# Nanobody variants against ribosomal protein uS17 of Coxiella burnetii

The target, small ribosomal subunit protein uS17: MNKNEKMVRSLMGTVVSNKMNDTVVVRVERRVKHPKYGKFIKRSTKIHAHDKGNGCQIGDIVTIRECRPISKTKSWTLVKINERAEKVE

The starting binder, a 123-residue nanobody: EVQLLESGGGEVQPGGSLRLSCAASGFSVRDNTMSWYRQAPGKQREWVSVIDIDGGAYYAESVKGRFTISRDNAKNTLYLQMSSLRAEDTAVYYCVRIDFPYSGPEPKVKRYWGQGTLVTVKP

Co-folded model of the target and the binder:
């Protein structure tokens, strides 16, 4: 069973706070199949991510990735803003 | 099949209140991220509010403290309680279900839109 261990894990979610310096809080949803019950279970969690310059606004849809810990609670960084809250396709 | 049907729009004086409703079918509002968007005449659609699957509610700064998003899971209905309405709140309001894709080289949210309900705040 060979995984591509070089792949960087990324998550997409909604910005729910941008009040801290260089930090965005992103709420992410995951759907996971329960191995025993076969039913999809949704998980939601808040992740603190590095956002140099505080470019995100609440409601933005963003992609974050894991990185080396920046602080006690921050081991993710912003990759990109997928959609601005004020500009929806 | 996902369907969203908004209602509750109308004319109101500044400072007034309205409650918008969105009847959902083909899915459960409990299990999905639900949102309100609006589009004023001549402007792009903009995000207003979202309620996530854990019940956390979040608001655009322009409406925070005046609008409340909620849901009634038994009726499968999303609500937006609007108060202290202002002329700049005049817009078509849309009920939205937001799906977050977990795969693909360019991941992009999918939004399911209702038809919209018009809110007019007259001076």
């Amino acid at each position: 069973m060979n995984k591509n261990e070089k792949m960087v894990r990324s998550l997409m979610g909604t910005v729910v706070s941008n009040k801290m310096n260089d930090t965005v809080v992103v709420r992410v949803e995951r759907r996971v199949k329960h191995p025993k019950y076969g039913k999809f279970i949704k998980r939601s969690t808040k992740i603190h991510a590095h956002d140099k310059g505080n470019g995100c606004q609440i409601g933005d849809i963003v992609t974050i990735r894991e990185c080396r810990p920046i602080s006690k609670t921050k081991s993710w960084t912003l990759v990109k803003i997928n959609e601005r809250a004020e500009k929806v396709e | 099949e996902v369907q969203l049907l908004e209602s509750g729009g109308g004319e109101v004086q500044p400072g007034g209140s309205l409650r918008l409703s969105c009847a959902a079918s083909g899915f459960s509002v409990r299990d999905n991220t639900m949102s309100w968007y609006r589009q004023a005449p001549g402007k792009q659609r903009e995000w207003v509010s979202v309620i996530d699957i854990d019940g956390g509610a979040y608001y655009a700064e322009s409406v925070k403290g005046r609008f409340t998003i909620s849901r009634d899971n038994a009726k499968n209905t999303l609500y937006l309680q609007m108060s202290s309405l202002r002329a700049e709140d005049t817009a078509v309001y849309y009920c939205v279900r937001i799906d977050f894709p977990y795969s693909g080289p360019e991941p992009k949210v999918k939004r399911y839109w209702g038809q919209g309900t018009l809110v007019t705040v007259k001076p």

The site lies mostly on the target's strands, where nonpolar M12, V16 and I61 accompany charged R27, E29, K42 and E83. Target loops add I58 and A85. The binder meets this surface with all three CDR loops and part of its framework. Numbering is sequential along each chain and follows no antibody scheme.

All structures and binding outcomes here are computed predictions, not measurements. Each variant is built on, and compared with, the best design so far, called the template.

## 1. Y58L

Binder Y58, in CDR2, rests against target V16. Taken alone, Y58L is predicted to make the nanobody bind more tightly, and the variant becomes the template.

Leucine keeps the contact and also reaches target I58, while binder R111 leaves target V88. A smaller side chain probably fits this nonpolar patch better than the aromatic ring.

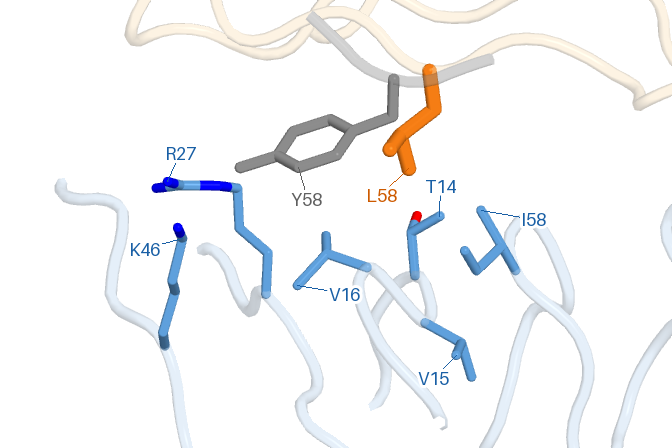
Y58L, with the old side chain gray, the new one orange, and target residues including V16 and I58 blue. Each close-up shows one of several predicted models, with close polar atoms joined by dashes; a bond that most other predictions lack is treated as absent in the text.

## 2. Y102N

In the template, CDR3 residue Y102 only grazes target R31. With asparagine there, the predicted hold is neither tighter nor looser, and the template stays.

N102 lies against target L11, but binder P101 loses target M12. The gain and loss may cancel.

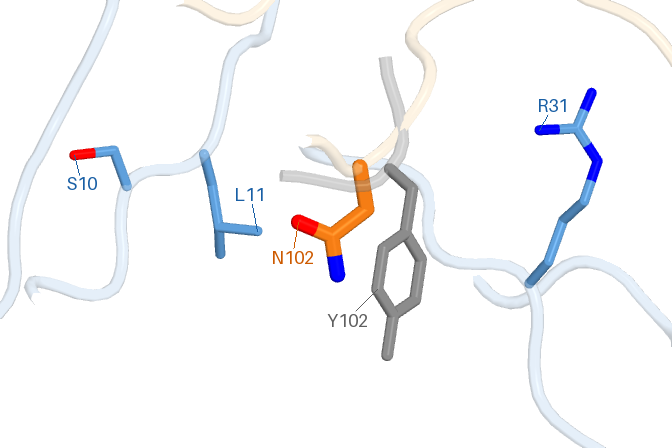
Y102N beside target S10, L11 and R31.

## 3. D54H and L58S

In CDR2, D54 brushes target S44, and L58 covers target V16 and I58. This pair is a large predicted regression from the template and is dropped.

No reliable binding geometry emerges, so contacts cannot explain the result. Serine may be too small for the patch, or losing the acid at 54 may be costly.

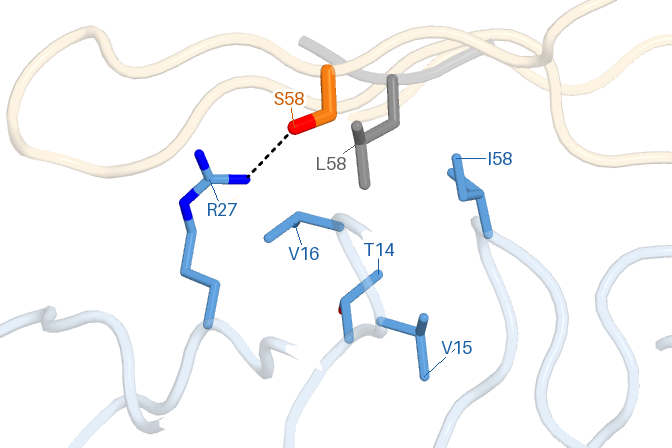
L58S with target V16, R27 and I58.

## 4. L58N and P107H

Binder L58 sits on target V16 and I58, and P107, in CDR3, on target M12. Replacing both is a predicted non-event for binding, and neither change is kept.

N58 retains both partners. H107 has little contact with M12, while binder P105 gains target T63. Asparagine is close to leucine in size, which suggests that shape counts for more than hydrophobicity at 58.

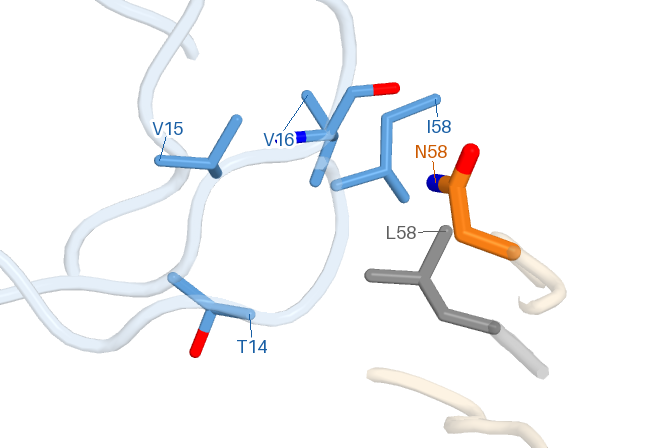
L58N near target T14, V15, V16 and I58.

## 5. P101L

CDR3 residue P101 leans on target M12. The computed effect of P101L on binding is neutral, leaving the template unchanged.

Leucine finds no lasting partner, but binder Y102 now meets target L11 and M12 and hydrogen-bonds to the M12 backbone. Removing proline's constraint may let the loop compensate.

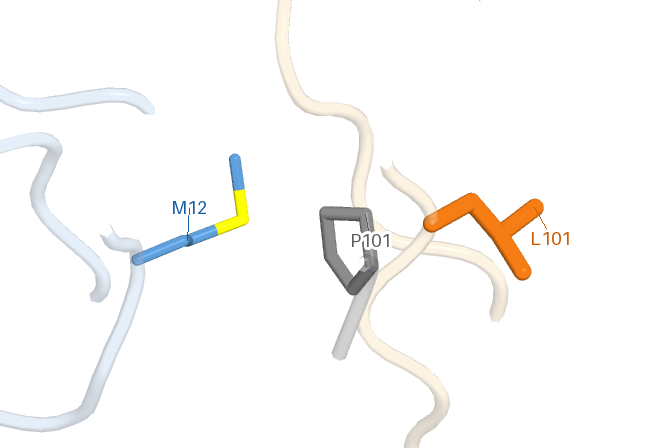
P101L beside target M12.

## 6. N32Y and T33S

In CDR1, N32 hydrogen-bonds to target K42 and T33 to target E29. If the binder acquires both changes, the complex is expected to be about as stable as before. The template stands.

Y32 only skims K42, whereas S33 preserves the hydroxyl and its bond to E29. A new hydrogen bond from binder D52 to target S44 may offset the lost one.

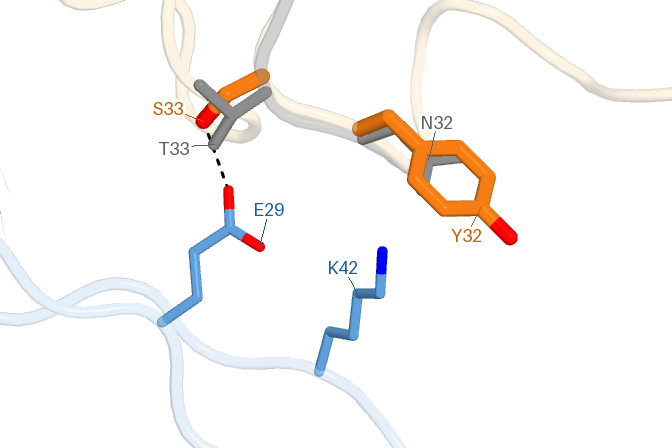
T33S and N32Y with target E29 and K42.

## 7. Y102F

This change removes the hydroxyl from binder Y102, which is in faint contact with target R31. The variant is predicted to bind about as tightly as the template and is set aside.

F102 settles more fully against R31, but that contact apparently adds little.

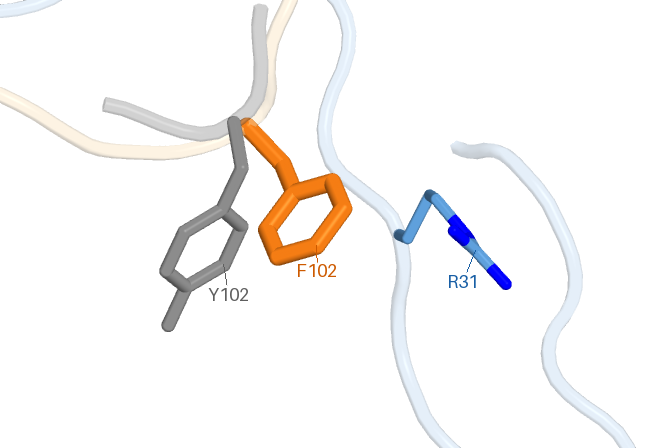
Y102F next to target R31.

## 8. V29L and L58Y

CDR1 residue V29 has no persistent target contact, while binder L58 spans target V16 and I58. With these changes the predicted hold is looser, so the template is retained.

L29 also lacks a steady partner. Y58 keeps V16 but trades I58 for target K46, and binder K64 approaches the likewise positive target K19. Tyrosine is the likelier cause, since it reverses the change isolated in variant 1.

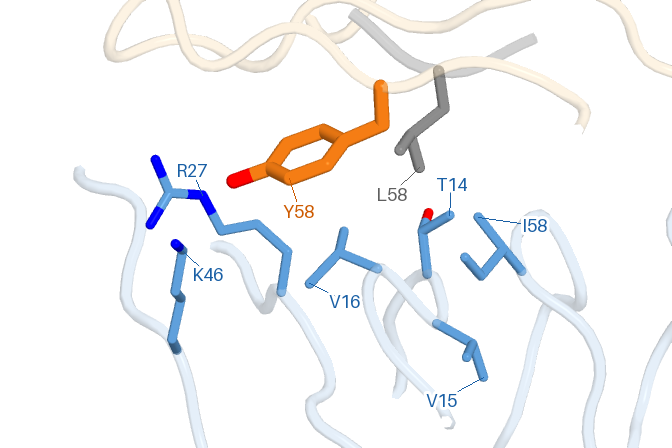
L58Y among target V16, K46 and I58.

## 9. K108L and R111Y

In CDR3, K108 just reaches target M12, and R111 forms a salt bridge with target E83. The prediction shows essentially no difference from the template, which remains in place.

L108 is as peripheral as the lysine. Y111 lightly touches target I61 and E83, and binder V109 loses I61. The salt bridge seems dispensable, as solvent-exposed ion pairs often are.

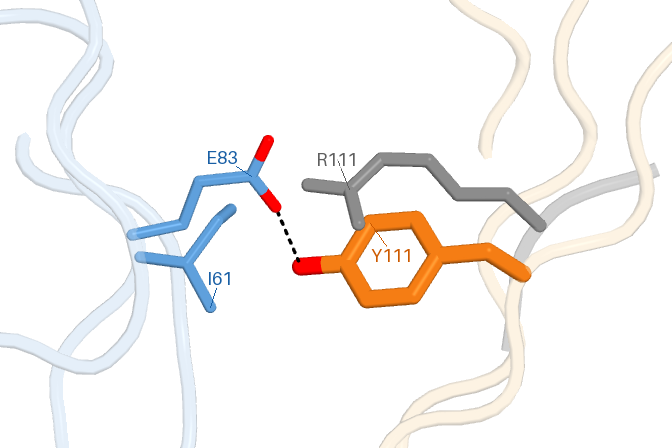
R111Y with target I61 and E83.

## 10. D52E and V109A

CDR2 residue D52 lies against target R27 and forms a salt bridge with it, while V109, in CDR3, covers target M12 and I61. Together the changes are a predicted loss for binding and are discarded.

E52 still touches R27 but loses the bridge, and A109 scarcely reaches M12. Binder I98 picks up I61, while binder I53 leaves target R43. Either poorer charge geometry or reduced nonpolar packing could be responsible.

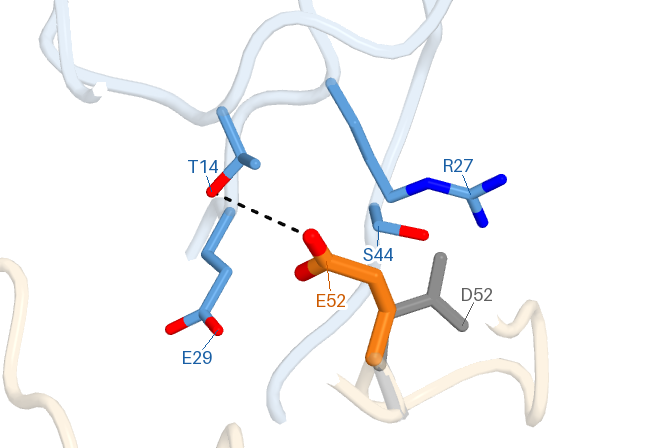
D52E near target T14, R27, E29 and S44.

## 11. D52F and Y102N

Binder D52 pairs with target R27, and binder Y102 grazes target R31. The computed effect of these changes on binding is favorable, and both enter the template.

The nanobody shifts on the target. F52 spreads across target T14, V16 and R27, while N102 touches target L11 and hydrogen-bonds to the backbones of M12 and E29. Binder D99 gains a salt bridge to target K42, although binder R97 also nears that positive charge. Binder W47 loses its backbone bond to target A85, and binder I53 and P101 release target R43 and M12, respectively.

Y102N alone is neutral in variant 2, so the gain probably requires the ring's broad packing, perhaps aided by asparagine in the shifted orientation.

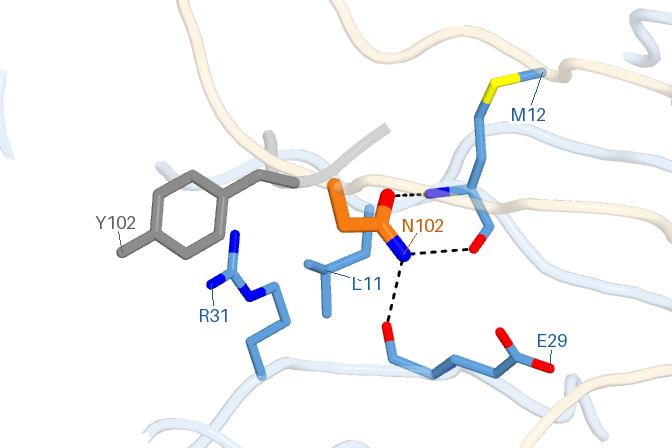
Y102N with target L11, M12, E29 and R31.

## 12. F52Y and F100T

Binder F52 covers target T14, V16 and R27, and F100, in CDR3, lies over target M12, G13, E29 and I61. Should the binder acquire both changes, the complex is expected to be far less stable. Neither is carried forward.

The nanobody cannot be placed with confidence. Threonine plausibly fails to fill the space over G13, which has no side chain, but the added hydroxyl at 52 could also be at fault.

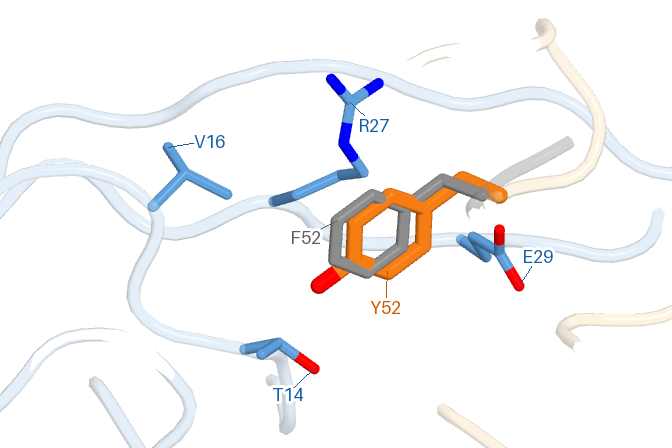
F52Y beside target T14, V16, R27 and E29.

## 13. F52T

Here only binder F52 changes, at its seat on target T14, V16 and R27. Taken alone, F52T is predicted to weaken binding greatly, and the template keeps phenylalanine.

T52 reaches only R27. New contacts from binder I53 to target R43 and S44, and from binder D54 to R27, do not make up the difference. The ring's coverage of T14 and V16 therefore appears important.

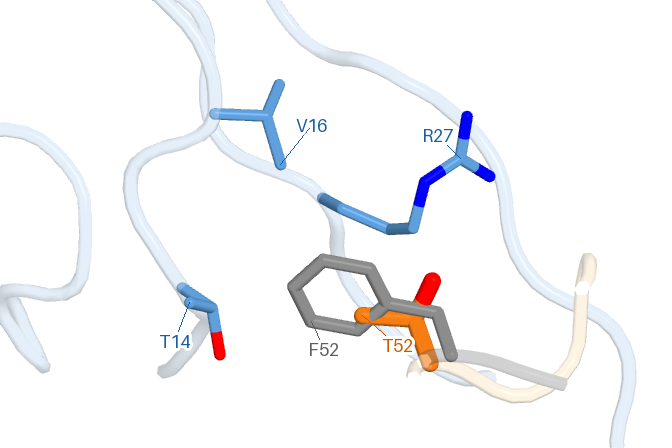
F52T with target T14, V16 and R27.

## 14. L58V and P107Y

Binder L58 contacts target V16 and I58, and binder P107 contacts target M12. After both changes the modelled hold is about the same, and the template stays.

The nanobody repositions, with V58 keeping only V16 and Y107 skimming M12. Binder D99 loses its bridge to target K42, and binder N102 loses target L11 and the M12 backbone. Neighbors may compensate, as binder W47 takes up I58 and binder P101 returns to M12.

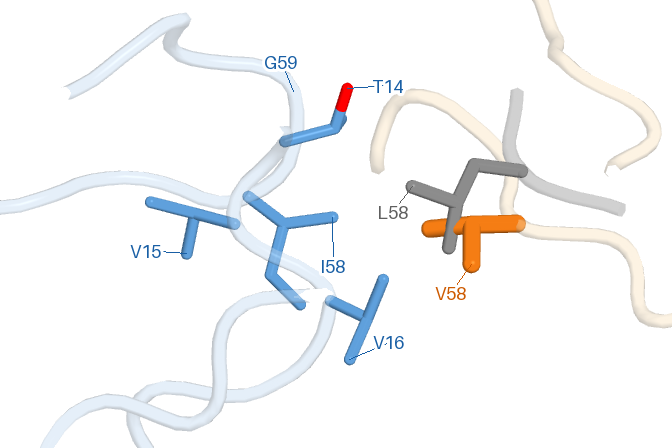
L58V near target V16, I58 and G59.

## 15. I53D and P101D

CDR2 residue I53 rests against target E29 and K42, whereas binder P101 has no stable contact in this template. The pair is a predicted improvement, and the variant becomes the template.

D53 forms a salt bridge with target R27 and hydrogen-bonds to both the side chain and backbone of target S44. D101 still has no steady partner. The backbone of binder F100 gains a hydrogen bond to K42 as binder N32 loses one, and binder V109 leaves target I61.

Aspartate at 53 probably suits these polar surroundings better than isoleucine, although an indirect contribution from D101 cannot be excluded.

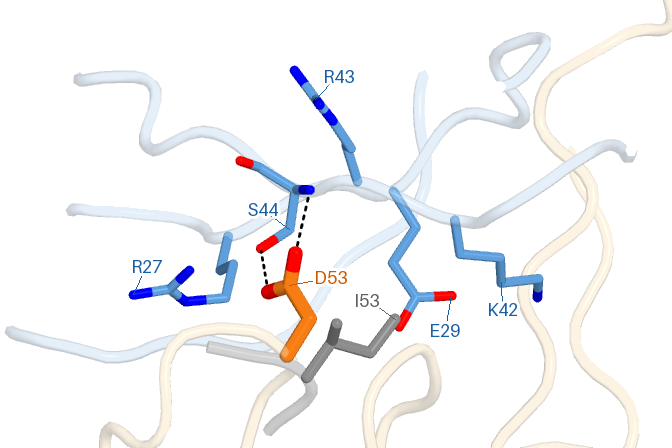
I53D among target R27, E29, K42, R43 and S44.

## 16. V109F

Binder V109 now rests on target M12 alone. By the prediction, V109F makes little difference to binding, and it is not adopted.

F109 reaches both M12 and target I61. Binder E46 gains contact with target E86, while binder E61 loses its backbone hydrogen bond there. Extra bulk at 109 seems tolerated but unnecessary.

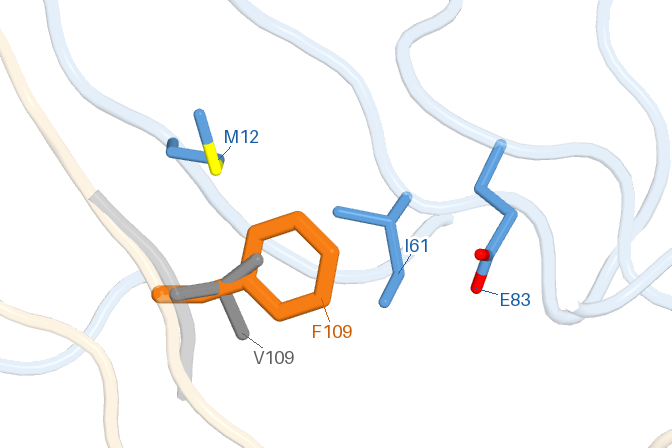
V109F with target M12, I61 and E83.

## The resulting design and what the target wants

The best design is variant 15, carrying D52F, I53D, Y58L, P101D and Y102N: EVQLLESGGGEVQPGGSLRLSCAASGFSVRDNTMSWYRQAPGKQREWVSVIFDDGGALYAESVKGRFTISRDNAKNTLYLQMSSLRAEDTAVYYCVRIDFDNSGPEPKVKRYWGQGTLVTVKP

It is predicted to bind far better than the starting nanobody, with moderate confidence in the modelled interface.

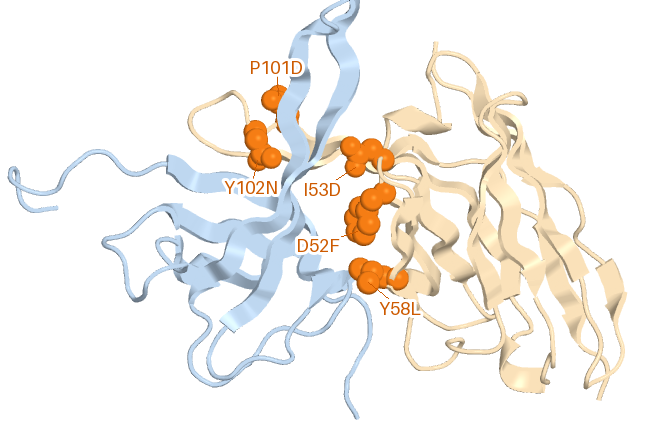
The final complex, with the target pale blue, the binder pale orange, and side chains that differ from the start as orange spheres.

The predictions favor a CDR2 that combines nonpolar packing with acidic groups. Phenylalanine at 52, over target T14, V16 and R27, has the clearest support. Position 58 suits a medium-sized side chain such as leucine against target V16 and I58. Aspartates at 53 and 54 both pair with target R27, though neither is tested alone.

In CDR3, the favored design places F100 over target M12, G13, E29 and I61, and N102 where it can hydrogen-bond to target backbone. In CDR1, a hydroxyl at 33 serves target E29. Binder positions 32, 101, 107, 108 and 111 appear more forgiving.

The predictions disfavor threonine at 52 and tyrosine at 58. They also warn against D54H with L58S, D52E with V109A, and F52Y with F100T. Individual blame is uncertain in those pairs, but each shrinks a nonpolar side chain that rests on the target.